# Nanobody variants against mitochondrial inner membrane protease subunit 2

The starting design is a nanobody modelled against mitochondrial inner membrane protease subunit 2 from Wallemia ichthyophaga.

Target sequence: MKQSVKPLRFLGLLSVSYYFVHNCYSLVSIKGRSMQPSLNPDTNKLSSDILILNKWLPFSHFKHGDIIALRPPDNPNKLAIKRIIGLYGDTINDSYVDRGHCYVQGDETFHSIDSRQYGQISLGTIIGKGIAIVYPFDRLQWLH

Starting nanobody: EVQLVESGGGLVQAGGSLRLSCVASGIWLQAIGPAWYRQPPGNERDWVATISDNNWMLADSVKGRFTVSRDNAKNTLYLQMNSLEPEDTATYYCWDMVNVIWGQGTLVTVSS

Folding the sequences together gives this model.
Amino acid sequence: MKQSVKPLRFLGLLSVSYYFVHNCYSLVSIKGRSMQPSLNPDTNKLSSDILILNKWLPFSHFKHGDIIALRPPDNPNKLAIKRIIGLYGDTINDSYVDRGHCYVQGDETFHSIDSRQYGQISLGTIIGKGIAIVYPFDRLQWLH
Amino acid sequence: EVQLVESGGGLVQAGGSLRLSCVASGIWLQAIGPAWYRQPPGNERDWVATISDNNWMLADSVKGRFTVSRDNAKNTLYLQMNSLEPEDTATYYCWDMVNVIWGQGTLVTVSS
């Protein structure tokens, strides 16, 4: 049945668990102004907001207003942070958001390239869901 | 101080119409984020509508019957509800997703 003695299997389970948790969450420094004022609200600050992302996407339930990290269609090598404003079944003006897709927008409309330019995005392009600002400490807060 | 105040709720017969208003004070309603939610009695809050920039978004259950709009001069979000059904009975809440602020709610009751 199991291939190892009990103490060795326990160490293997700890290693797999650590690897899994380590890959399920990340810290990300937010660059740019596309999510102002929600993220990086002070244009003159030298420091950037740091977010913790939940990358456990198969178990996540996306909702309107969620902040997500994604690889945008216009530059797939770049990480972008946007807010979900449309989900499957929603009508956007005269069109629907398709199954397996969402519509995203930056909070700072003049400094964001988002679904207004490239349309709805596949949920498969989403890297993770932002759950909290963890730095700077005077901005410590949950993202909801 | 920052607050959202809903108004326009009440009792209406099925097939009737209501217009809800949400007035923001202490903040500008953002170009993205103002939304309507509703909580039917004994149930969870459900998203109804969002207005973002020049786009309006509606839940499937209210499409064709409800319209969302915004008046930036009055800092007010509107929900026009037509062809009301008893299933639309709920407390309607205004929400600003950017500032994470809820209103206190306005009750809408639709009678048969």

All structures are models, and all effects on binding are computed from them rather than measured. Numbering is sequential along each chain, not an antibody scheme.

The binder's CDR2 lies along a target strand, with backbone hydrogen bonds from W56 to target N93 and from L58 to target T91. Binder S52, D53, N55 and M57 meet target I85, I92, N93, Y103, Q105 and R116. In CDR1, I32 rests on target I85, Q105 and D107, while CDR3 reaches target G65, R83, D107 and H144. Framework residues W47 and K63 add contacts with target H64, D90 and Y96.

## M97F

Binder M97, in CDR3, lies against target G65 and R83, and its backbone hydrogen-bonds to R83. Phenylalanine improves predicted binding. F97 keeps the packing and also reaches target H64, though the hydrogen bond is no longer seen. A flat ring may cover the surface at the glycine better than a flexible chain. This mutant becomes the best design so far.

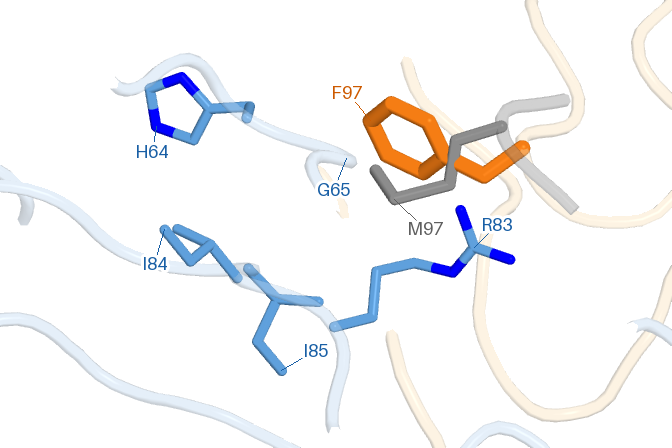
M97F beside target H64, G65 and R83, with the old side chain gray, the new one orange and target residues blue. The close-ups each come from a single predicted structure, whose polar contacts are dashed; the text counts only contacts that most of the models share.

## D53P/L58N

In CDR2, binder D53 forms a salt bridge with target R116, and L58 pairs its backbone with target T91. Predicted binding is greatly reduced, and no reliable pose emerges. Proline removes the charge and restricts the loop, while asparagine may favor the strand pairing less than leucine; either could be responsible.

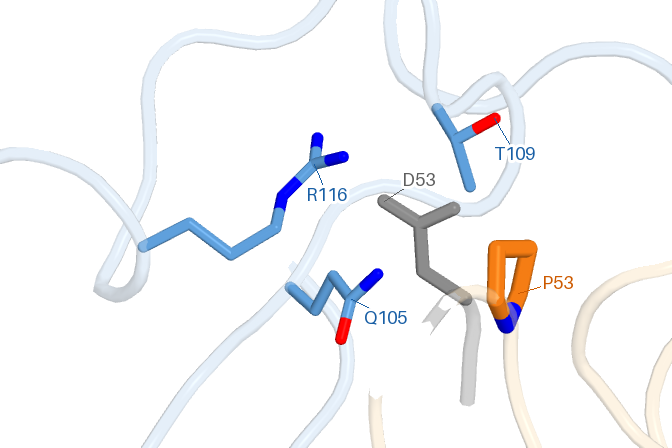
D53P with target Q105, T109 and R116.

## A31S/F97I

Binder A31, in CDR1, only grazes target T109, whereas F97 covers target H64, G65 and R83. The pair sharply reduces predicted binding and leaves the placement uncertain. Branched isoleucine may be a poor substitute for the flat ring, but the serine is not tested separately.

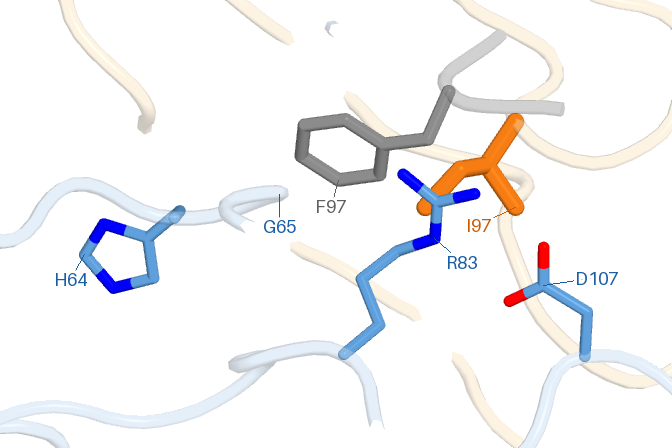
F97I with target H64, G65, R83 and D107.

## N55Y/V100N

Binder N55, in CDR2, hydrogen-bonds to target N93 and Y103, and V100, in CDR3, leans on target H144. Predicted binding is much reduced, with no dependable model of the complex. Tyrosine could crowd the first site, or asparagine could give up nonpolar contact at the second.

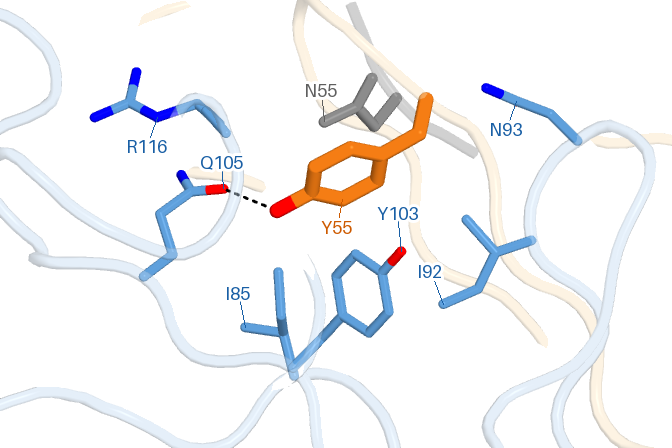
N55Y among target N93, Y103, Q105 and R116.

## S52R/L58I

Binder S52, in CDR2, hydrogen-bonds to target Q105, and L58 holds the backbone of target T91. This mutant shows greatly reduced predicted binding and no settled pose. A long, charged arginine may be hard to accommodate near target I85 and R83, although the isoleucine may also contribute.

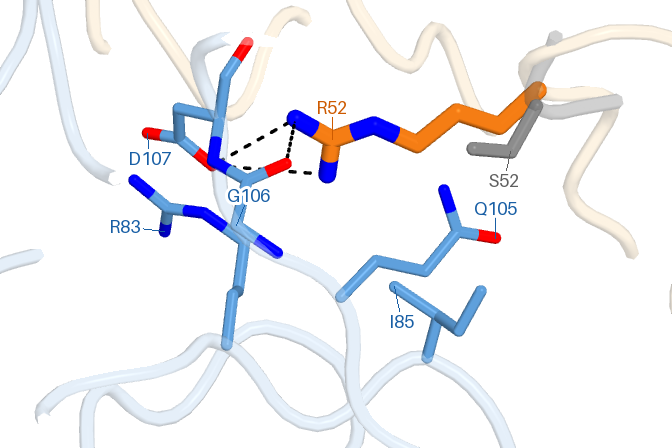
S52R near target R83, I85, Q105 and D107.

## S52D/L58F

The same binder positions, facing target Q105 and T91, now receive aspartate and phenylalanine. Predicted binding is strongly reduced, and the nanobody cannot be placed with confidence. Burying a carboxylate beside target I85 could be costly, but its effect cannot be separated from that of the new ring.

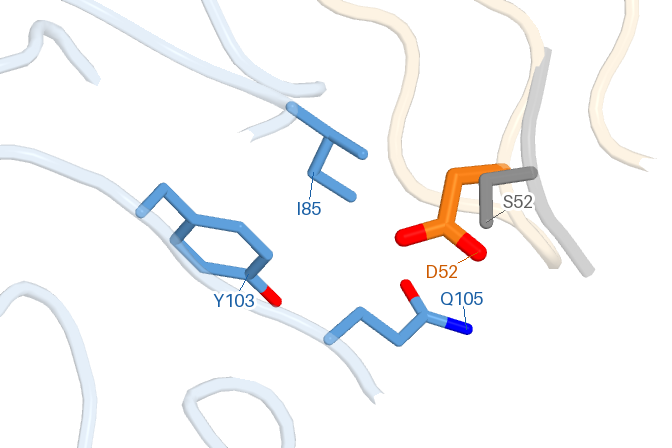
S52D laid onto the earlier design's pose, with target I85, Y103 and Q105.

## D53Q/N54Q

Binder D53 pairs with target R116, and its neighbor N54 just brushes target N93. With glutamine at both positions, predicted binding is greatly reduced and no clear pose remains. Aspartate and asparagine often support tight turns, so the longer side chains may disturb CDR2 as well as remove a charge.

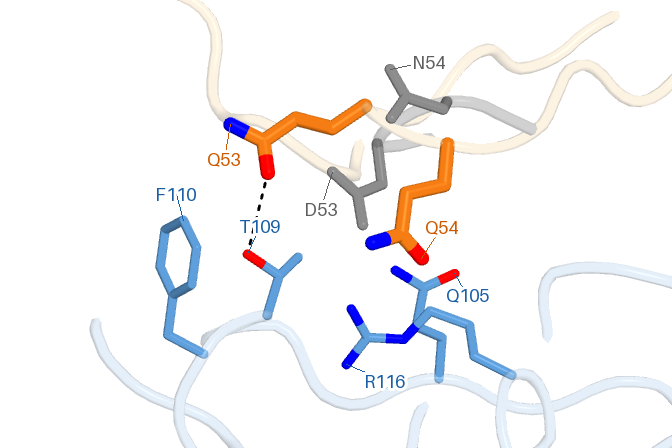
D53Q/N54Q near target Q105, T109, F110 and R116.

## I32W

Binder I32 sits against target I85, Q105 and D107. Tryptophan reduces predicted binding by a wide margin and yields no trustworthy pose. The indole is probably too large for the space that isoleucine fills.

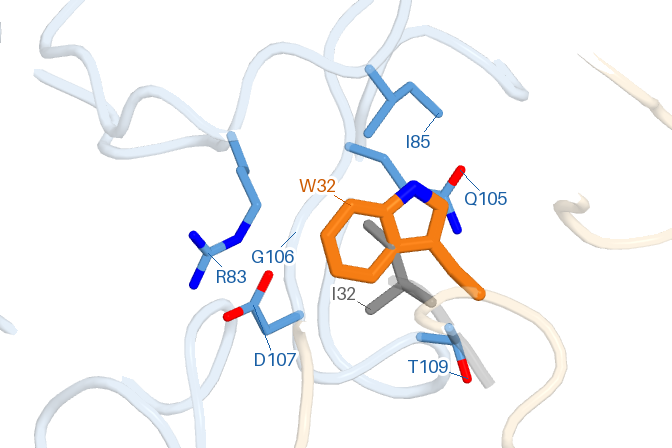
I32W among target R83, I85, Q105 and D107.

## S52N

Here only binder S52, the hydrogen-bond partner of target Q105, is changed. Predicted binding is greatly reduced, and the pose becomes uncertain. Asparagine can also form hydrogen bonds, but its longer reach may put the amide in the wrong place beside nonpolar target I85.

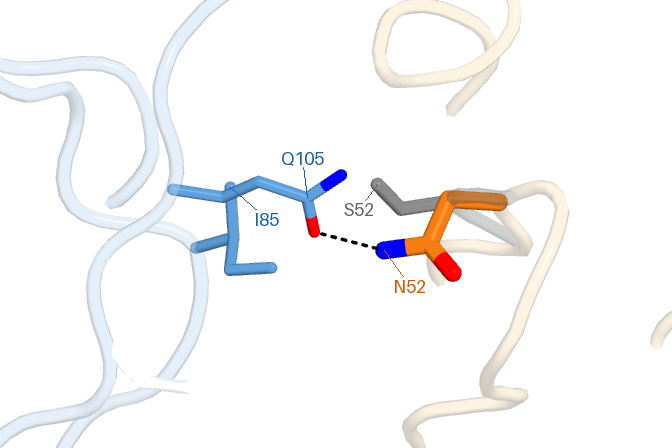
S52N with target I85 and Q105.

## M57A/V100Q

Binder M57 lies on target I85, I92 and Y103, while V100 contacts target H144. Together the changes improve predicted binding, and both are carried forward.

A57 makes only light contact. Q100 keeps the packing on target H144 and hydrogen-bonds to target Q141 and the backbone of W142 and H144. Elsewhere, binder W95 gains target H144, W56 adds contacts with target T91 and N93, and I32 loses target Q105. Anchoring the target's C-terminal end is a plausible benefit, though neither change is tested alone.

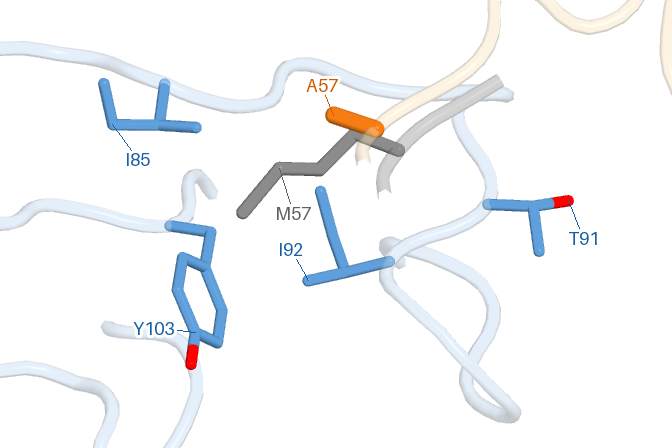
M57A with target I85, T91, I92 and Y103.

## A59S

Binder A59, in CDR2, makes marginal contact with target D90. Predicted binding is essentially unchanged by serine. S59 remains just as peripheral, its hydroxyl apparently finding no partner, although binder A31 now packs against target T109. The change is not kept.

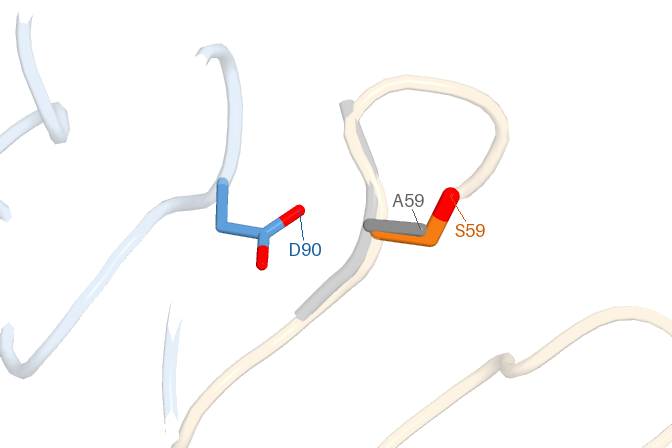
A59S beside target D90.

## Q100S

Binder Q100 hydrogen-bonds to target Q141, W142 and H144. Serine markedly reduces predicted binding. S100 holds no persistent contact with the target, which suggests that a polar group here needs glutamine's length to reach the C-terminal residues.

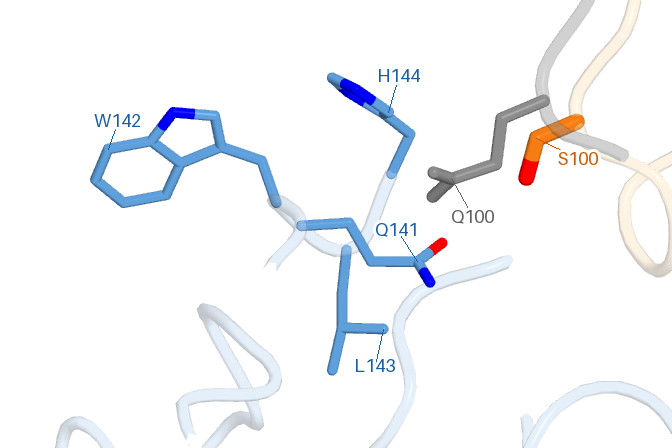
Q100S with target Q141, W142, L143 and H144.

## W56L

Binder W56 rests on target T91 and N93 and hydrogen-bonds to N93 through both backbone and side chain. Predicted binding is improved with leucine, giving a new best design so far. L56 retains only the backbone bonds, and binder F97 loses its contact with target H64. These losses do not explain the gain, but they suggest that the backbone matters more here than the indole.

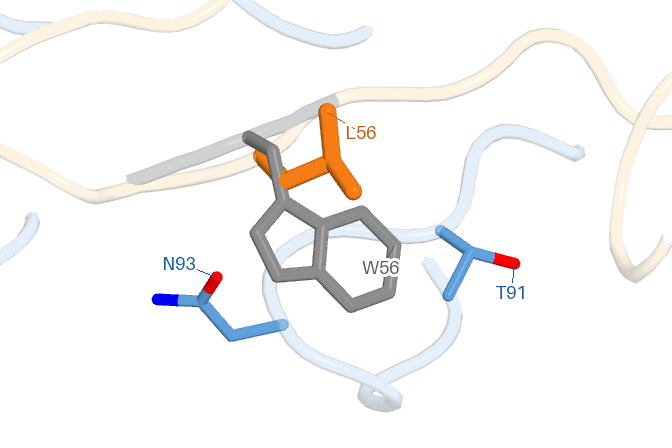
W56L with target T91 and N93.

## S52A/F97S

Binder S52 hydrogen-bonds to target Q105, and F97 lies over target G65 and R83. Trimming both greatly reduces predicted binding and leaves no convincing pose. The mutant gives up a hydroxyl and an aromatic surface at once, and either loss could account for the result.

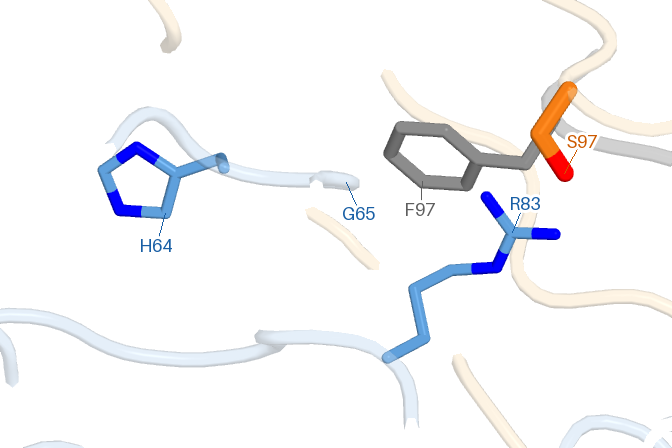
F97S laid onto the earlier design's pose, with target H64, G65 and R83.

## S52F

Phenylalanine replaces binder S52, whose hydroxyl contacts target Q105. Predicted binding is about the same, and serine is retained. F52 packs against target I85, I92, Y103 and Q105, and binder F97 regains target H64. The new packing seems to offset the lost hydrogen bond, perhaps using room left by M57A, since methionine covered much of the same patch.

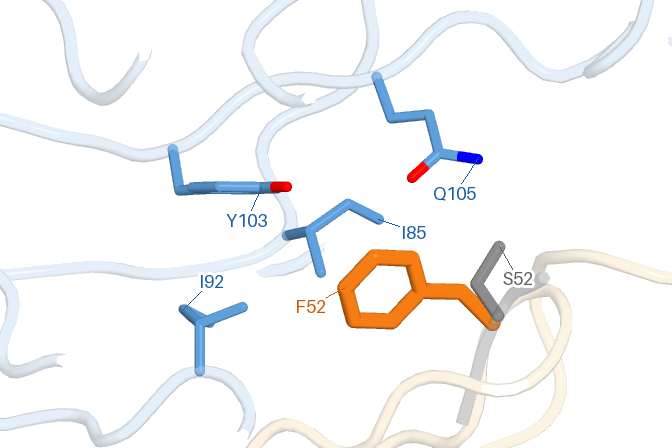
F52, from the S52F change, among target I85, I92, Y103 and Q105.

## S52N

Asparagine again replaces binder S52 opposite target Q105, now in a design carrying M57A, V100Q and W56L. Predicted binding is greatly reduced, without a reliable pose. Since phenylalanine fits in this background, size alone is an unlikely cause; the amide may supply neither serine's hydrogen bond nor the ring's packing.

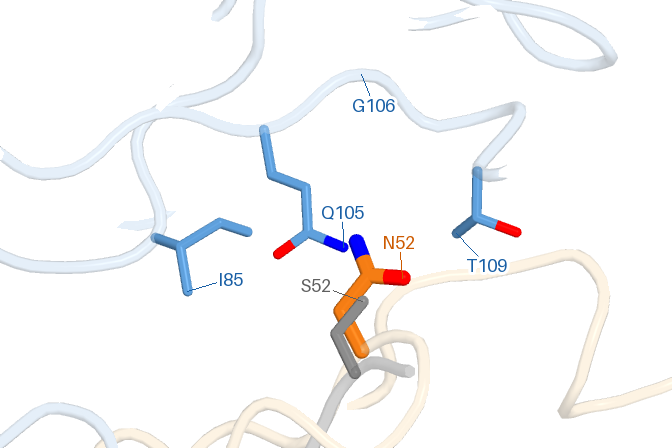
S52N near target I85, Q105, G106 and T109.

## I32Y

In the best design so far, binder I32 touches target R83, I85 and D107. Tyrosine substantially reduces predicted binding. Y32 makes no lasting target contact, although binder F97 recovers target H64. Taken with I32W, this suggests a site suited to a compact aliphatic side chain.

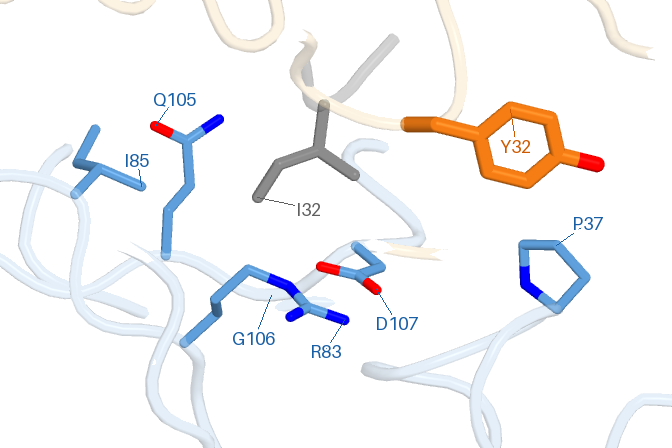
I32Y near target R83, I85, Q105 and D107.

## D53G/N55I

Binder D53 touches target T109 and forms the salt bridge with target R116. N55 rests on target I92 and hydrogen-bonds to target N93, Y103 and Q105. The double change improves predicted binding and is kept.

G53 has no steady contact, I55 packs against target Y103 and R116, and the backbone of binder N54 gains a hydrogen bond to target N93. Glycine may ease the turn while isoleucine trades polar contacts for nonpolar ones, but their shares are unresolved. The salt bridge is evidently dispensable in this combination.

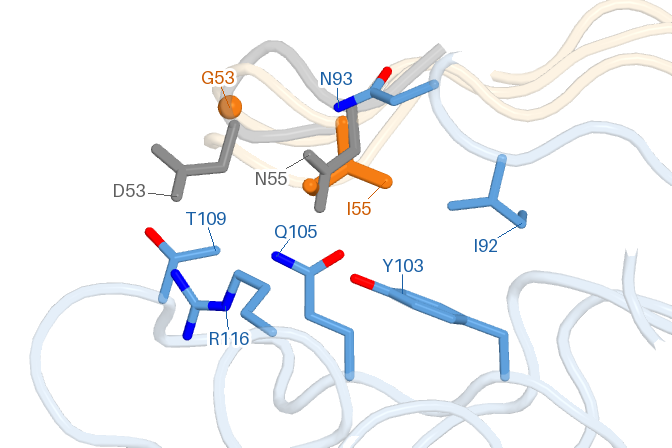
D53G/N55I with target N93, Y103, Q105 and R116.

## D53G/N55I/W56L/M57A/M97F/V100Q

The best design overall combines these changes. Its predicted binding is greatly improved over the start, and its interface is modelled with confidence.

Final nanobody: EVQLVESGGGLVQAGGSLRLSCVASGIWLQAIGPAWYRQPPGNERDWVATISGNILALADSVKGRFTVSRDNAKNTLYLQMNSLEPEDTATYYCWDFVNQIWGQGTLVTVSS

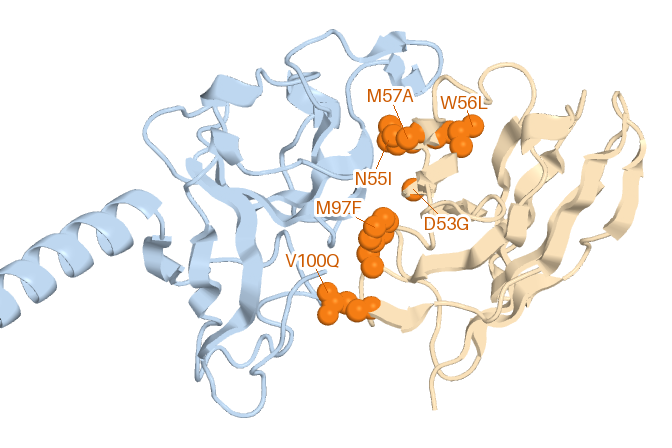
The whole final complex, with the target pale blue, the binder pale orange and side chains that differ from the start as orange spheres.

The predictions favor a CDR2 whose backbone, at binder positions 56 and 58, pairs with target N93 and T91, with framework W47 alongside on target H64 and D90. Leucine is preferred to tryptophan at 56. Glycine at 53 and isoleucine at 55 are favored as a pair, with the isoleucine against target Y103 and R116. Binder position 52 suits a serine bonded to target Q105, or about equally a phenylalanine in a design with alanine at 57.

Outside CDR2, the models favor a compact isoleucine at binder position 32 against target R83 and D107, an aromatic ring at 97 over target G65 and R83, and a glutamine at 100 long enough to bond to the backbone of target W142 and H144.

The clearest things to avoid are large aromatics at binder position 32, asparagine at 52 and serine at 100. Charged residues at 52, replacements of L58 and smaller side chains at 97 also accompany poor predictions, but only in double mutants, so the evidence against them is weaker.